The surface in question on the medium/long-chain acyl-CoA thioesterase YigI, a bacterial enzyme, is a face of β-strands, with the N-terminal helix at one edge and a charged loop at another. The binder set against it was a 69-residue miniprotein built from two helices.

Target sequence: MMVNEQFEMGRKALRAQAFSQLVGAELIAFDSGHVTLEIPIRDALLQQNGFVHGGVLSYAADNALTFVGGSVLGPNVLTSEYKINYLKPGIGDRLVAYGSVVYAGKRQAVCRCDVYVIAEDKADALCATAQGTIVTFESGGADTQAH

Starting binder: SLADLAPHLQHHIERFKERVRELEEIIAENGGEDNEEERKEIAFLRELIAKFERRKEKVERQMAAEAQQ

Predicted starting complex, target first:
Amino acid sequence: MMVNEQFEMGRKALRAQAFSQLVGAELIAFDSGHVTLEIPIRDALLQQNGFVHGGVLSYAADNALTFVGGSVLGPNVLTSEYKINYLKPGIGDRLVAYGSVVYAGKRQAVCRCDVYVIAEDKADALCATAQGTIVTFESGGADTQAH
Amino acid sequence: SLADLAPHLQHHIERFKERVRELEEIIAENGGEDNEEERKEIAFLRELIAKFERRKEKVERQMAAEAQQ
Repeated sequence: MMVNEQFEMGRKALRAQAFSQLVGAELIAFDSGHVTLEIPIRDALLQQNGFVHGGVLSYAADNALTFVGGSVLGPNVLTSEYKINYLKPGIGDRLVAYGSVVYAGKRQAVCRCDVYVIAEDKADALCATAQGTIVTFESGGADTQAH
Repeated sequence: SLADLAPHLQHHIERFKERVRELEEIIAENGGEDNEEERKEIAFLRELIAKFERRKEKVERQMAAEAQQ
């Protein structure tokens, strides 16, 4: 897997997240202002009715928002807040979270994420959409928090 | 929305194509020797381009179908 420097840093950051490894998330594309995160759907991610668990949709959106905010603000970022709308049941083979930047300032970015479910023989379905605020944390002061 | 998705996919396609061109220039400057890592990256990027182009085409067909409803 070959990448530019930013993409490699993003893949390393994702690998360092134990929960992302548990979920099986993959960073497919990552550059300034755009991210694509994918999750193969497997039985462990399903809720009792066979749909992707809402928590997994929230994870996909939250992580995509944080990554795409970091792409324009730098690596020391946190999600301050976000809102998610669950639109359709997640039924299919893979989730794909598309993150993009709505606004970028020096210490904050407003980002959005659309989460699709895809399957080989079906139209892509928008199963969740989110918008949130990503903020930097103490980069020039005495305290610095790891992401 | 689907209307935002096609431009998002196109953005990544263009960035991947730019990177391929950069790597091809590096290989040309070196005379094509000892560039195994660059060639591996080009091959990987071309696979991503094809994947994103197919996904974009699917999205565009989907948008065209929805506009006719």

Every structure and binding outcome here was predicted by computation, and none was measured. The starting binder could not be placed on the target with any confidence.

## Round 1: H12→K

The run began with H12→K in the binder's first helix, where the histidine had no contacts that could be assigned. The edit was expected to lower affinity for the target. The lysine variant could not be placed reliably either, leaving no structural explanation, and H12 stayed.

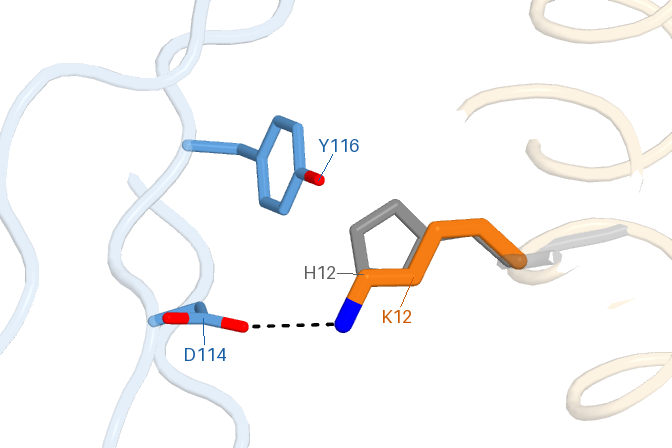
H12→K near target D114 and Y116, with the old binder laid onto the new pose; in the close-ups the old side chain is gray, the new one orange and the target's residues blue. Each close-up shows one of several predicted models, with close polar atoms joined by dashes; some don't hold up in repeat predictions, and the text doesn't count them.

## Round 2: R15→N

R15→N shortened and neutralized another first-helix residue whose partners were unknown. The variant was predicted to match the best design so far. The asparagine hydrogen-bonded to target D31, but this brought no clear advantage and the edit was not kept.

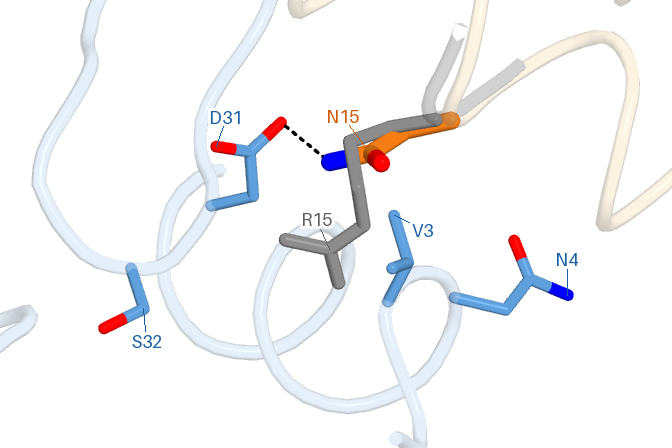
R15→N with target V3, N4, D31 and S32.

## Round 3: F44→M

F44→M replaced an aromatic ring in the second helix, again with no known contacts. With methionine, the binder likely ranked above the starting sequence, and it became the best design so far. The complex now had a credible pose, although M44 made no consistent contact with the target. A flexible side chain may have let the helix settle more easily, but the contacts did not explain the gain.

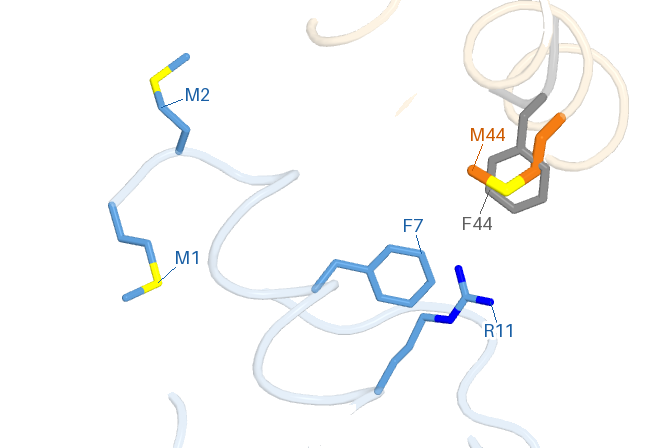
F44→M with target M1, M2, F7 and R11.

## Round 4: H11→Y

Binder H11 lay against target D31 and H34 and hydrogen-bonded to both. After H11→Y, affinity probably sank below that of the best design so far. The pose became uncertain, and H11 was retained. Tyrosine is longer and lacks the ring nitrogens, so it presumably could not reproduce those bonds.

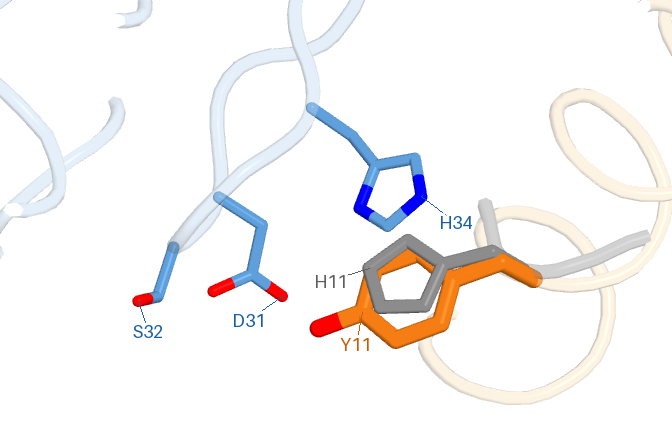
H11→Y with target D31, S32 and H34.

## Round 5: D34→G

D34→G removed a side chain from the binder's connecting loop, where it had no regular target partner. The edit was expected to leave affinity intact. Glycine made no lasting contact either, as suits a position away from the interface, and the edit was not adopted.

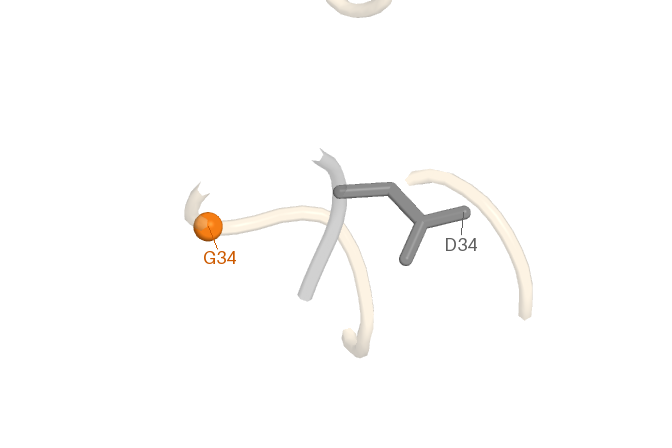
D34→G with the old binder laid onto the new pose and no target residue near enough to draw.

## Round 6: L9→E

L9→E put a carboxylate in the first helix, where leucine rested on target Y98. The best design so far was predicted to remain the better binder. The variant had no dependable pose and was dropped. A charged group is probably a poor substitute for hydrocarbon against that aromatic ring.

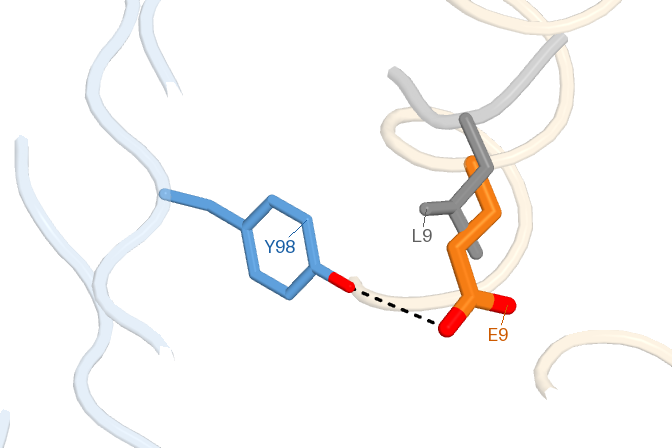
L9→E with target Y98.

## Round 7: L48→F

Binder L48, in the second helix, only grazed target I28. With L48→F, the binder likely ranked below the best design so far. Its placement was no longer clear, and leucine stayed. The light contact need not have meant spare room, and a rigid ring may have fitted badly.

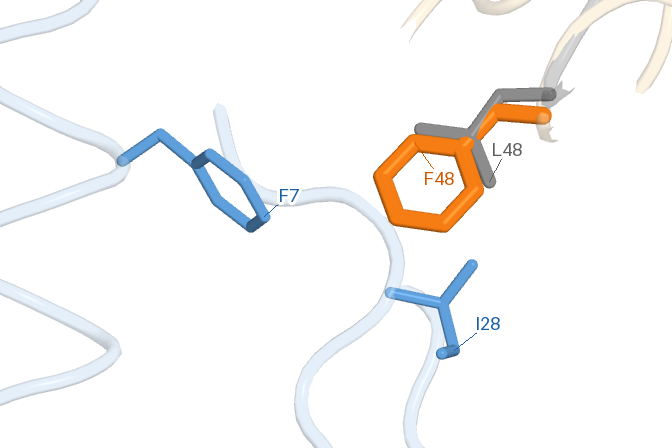
L48→F with target F7 and I28.

## Round 8: R55→G

R55→G stripped away a second-helix arginine that formed a salt bridge with target E38 and a hydrogen bond with Y98. The variant's affinity probably fell far below that of the best design so far. No convincing pose survived, and R55 was retained. Glycine removes those interactions and also tends to destabilize helices, so either effect could have contributed.

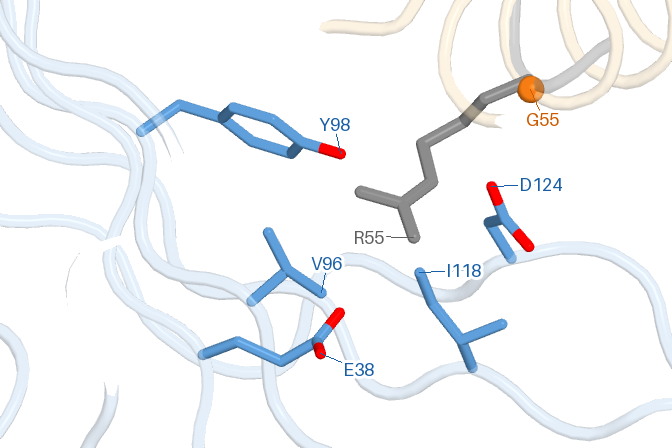
R55→G with target E38, V96, Y98, I118 and D124.

## Round 9: V59→L

V59→L enlarged a second-helix residue that just brushed target D124. Affinity was expected to stay about the same. Leucine found no stable partner, and the backbone hydrogen bond from binder S1 to target D114 disappeared. Neither contact seemed to matter much, and the edit was not carried forward.

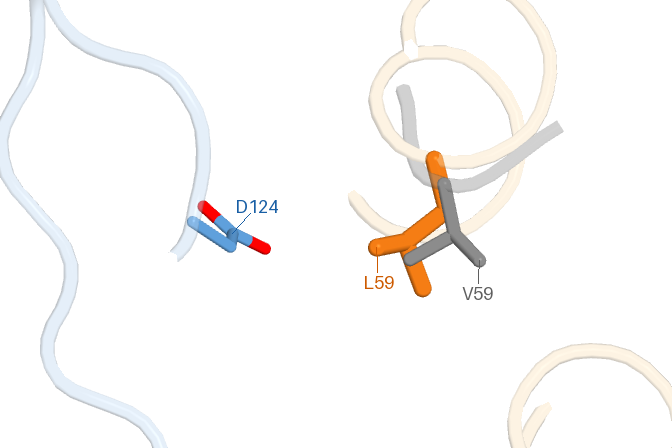
V59→L with target D124.

## Round 10: K58→E

K58→E reversed a charge facing the target's loop. The lysine hydrogen-bonded to the backbone of A119 and K122, packed against A123 and D124, and formed a salt bridge with D124. The best design so far was predicted to be much the better binder. The variant could not be positioned reliably and was discarded. Glutamate cannot donate hydrogen bonds to backbone carbonyls and would probably repel D124.

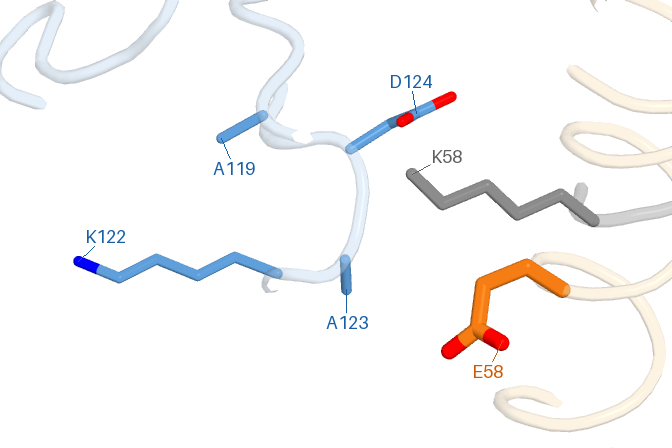
K58→E with target A119, K122, A123 and D124.

## Round 11: L48→V

L48→V tried a smaller side chain at the binder's glancing contact with target I28. With valine, the binder likely ranked below the best design so far. The pose was again doubtful, and L48 remained. Since both larger and smaller residues fared worse, leucine's particular shape seemed to matter, perhaps along with its greater preference for helices.

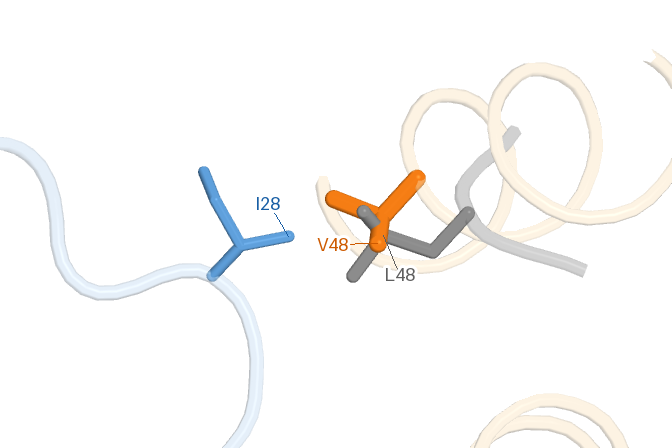
L48→V with target I28.

## Round 12: L2→E

At the start of the first helix, binder L2 packed against target Y116 and hydrogen-bonded to it through the backbone. After L2→E, affinity probably dropped below that of the best design so far. No trustworthy pose emerged, and the edit was set aside. Glutamate could in principle keep a backbone bond, so lost hydrophobic packing was the likelier cause.

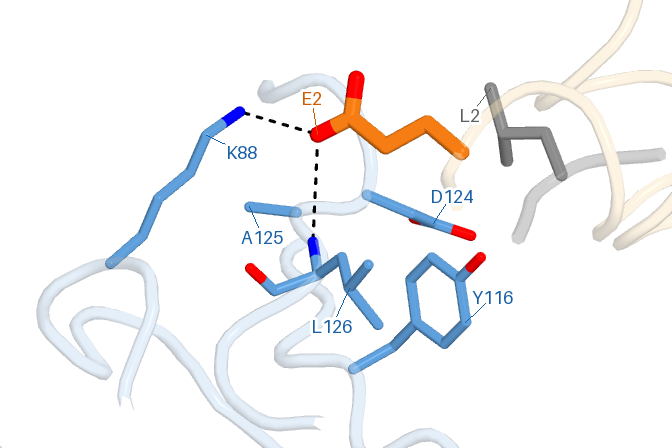
L2→E with target K88, Y116, D124, A125 and L126.

## Round 13: K58→T

K58→T offered a short, neutral side chain in place of the lysine that engaged the target's A119 and K122 backbone, A123 and D124. The edit was expected to lower affinity, though less severely than glutamate. The pose was uncertain, and K58 stayed. Threonine would avoid charge repulsion, but it probably could not reach the loop and had no charge to pair with D124.

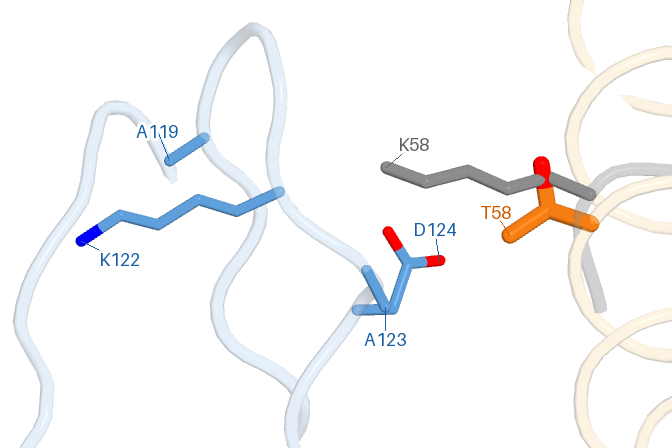
K58→T with target A119, K122, A123 and D124.

## Round 14: L9→I

L9→I swapped the leucine lying on target Y98 for its branched isomer. The variant was predicted to outperform the best design so far, and it took over that role. Isoleucine itself touched Y98 only lightly, but its neighbors shifted. Binder H8 gained packing against target G99 and lost its hydrogen bond to T36, while binder H12 bonded to T36 and packed against V35. Unlike glutamate, isoleucine kept the position hydrophobic, and its shape may have seated the helix better.

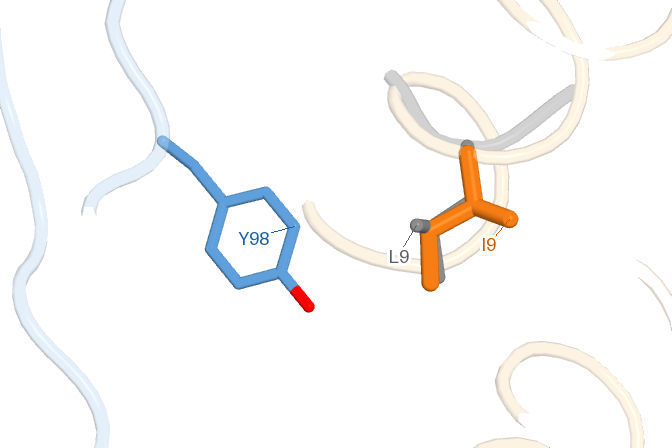
L9→I with target Y98.

## Round 15: Q62→M

Late in the second helix, binder Q62 packed against target A123 and hydrogen-bonded to the backbone of D124. With Q62→M, the binder likely ranked far below the best design so far. It had no secure pose, and glutamine was kept. Methionine is similar in size but lacks the amide, which suggested that the hydrogen bond was the important loss.

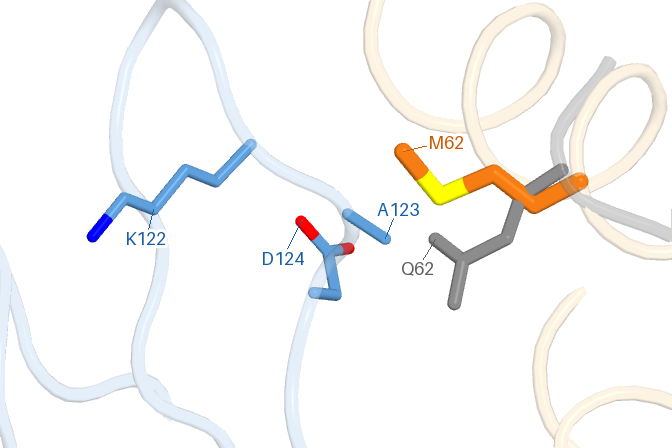
Q62→M with target K122, A123 and D124.

## Round 16: F16→H

F16→H made a first-helix ring smaller and more polar where it lay on target A29. The variant's affinity probably rose far above that of the best design so far, which it replaced. Histidine kept the A29 contact, added packing against target F7 and hydrogen-bonded to the backbone of I28. Elsewhere, binder H8 regained its bond to target T36, I9 settled onto Y98 and H11 packed against D31, although H12 lost its bond to D31. A ring able both to pack and to satisfy a strand's backbone plausibly accounted for the gain.

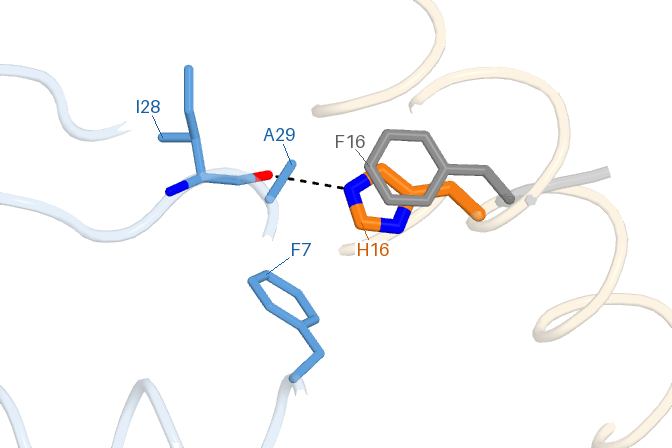
F16→H with target F7, I28 and A29.

## Round 17: K58→Y

K58→Y put an aromatic residue in place of the lysine, which still bonded to the target's A119 and K122 backbone and paired with D124. The edit was expected to lower affinity sharply. The variant could not be placed with confidence and was rejected. As with glutamate and threonine, the likely problem was the missing positive charge on a long, flexible arm.

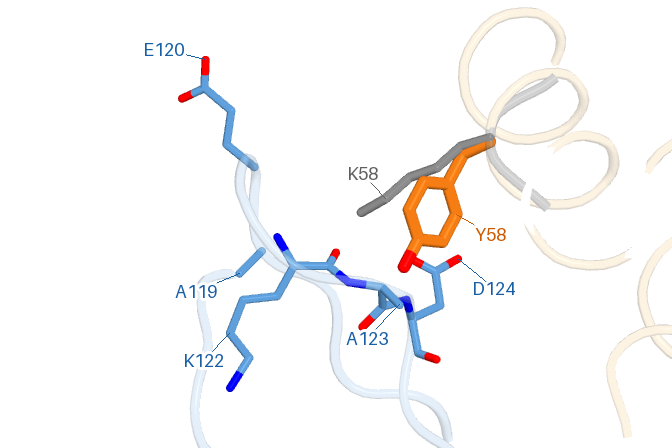
K58→Y with target A119, E120, K122, A123 and D124, the variant laid onto the earlier design's pose.

## What the target wants

The best design overall carried F44→M, L9→I and F16→H. It had a confidently modelled interface and was predicted to bind far better than the start.

Final binder: SLADLAPHIQHHIERHKERVRELEEIIAENGGEDNEEERKEIAMLRELIAKFERRKEKVERQMAAEAQQ

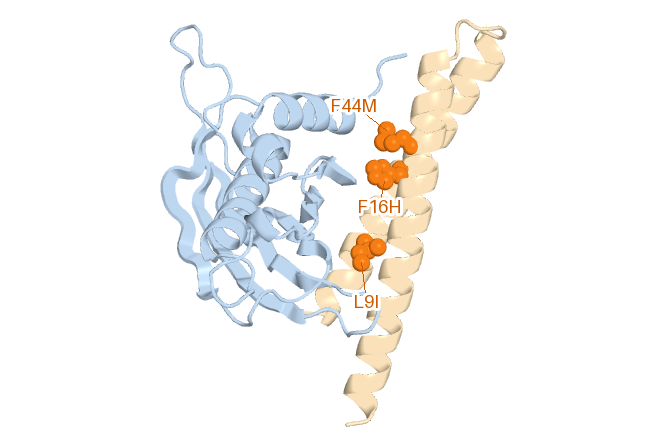
The whole final complex, with the target pale blue, the binder pale orange and the side chains that differ from the start as orange spheres.

Along the first helix, the predictions favored hydrophobic residues at binder positions 2 and 9, with L2, L5 and I9 covering target Y116 and Y98. Next came a row of histidines combining packing with hydrogen bonds: H8 and H12 at target V35 and T36, H11 at D31 and H34, and H16 at F7, A29 and the I28 backbone.

On the second helix, binder M44, L45, L48 and F52 ended up covering the hydrophobic patch of target F7, I28 and A29, with methionine preferred at 44 and leucine at 48. Beyond it, the predictions favored long polar side chains: R55, joined by K51, at target E38, then K58 and Q62 at the loop around D124. L5, H8, L45, K51 and F52 were never varied, so their roles rested on the modelled contacts alone.

The predictions argued against acids facing the target's tyrosines, resizing binder L48, replacing H11 with tyrosine or H12 with lysine, and above all giving up the charges and hydrogen bonds of R55, K58 and Q62. Binder positions 15, 34 and 59 tolerated the edits tried, without a clear predicted gain.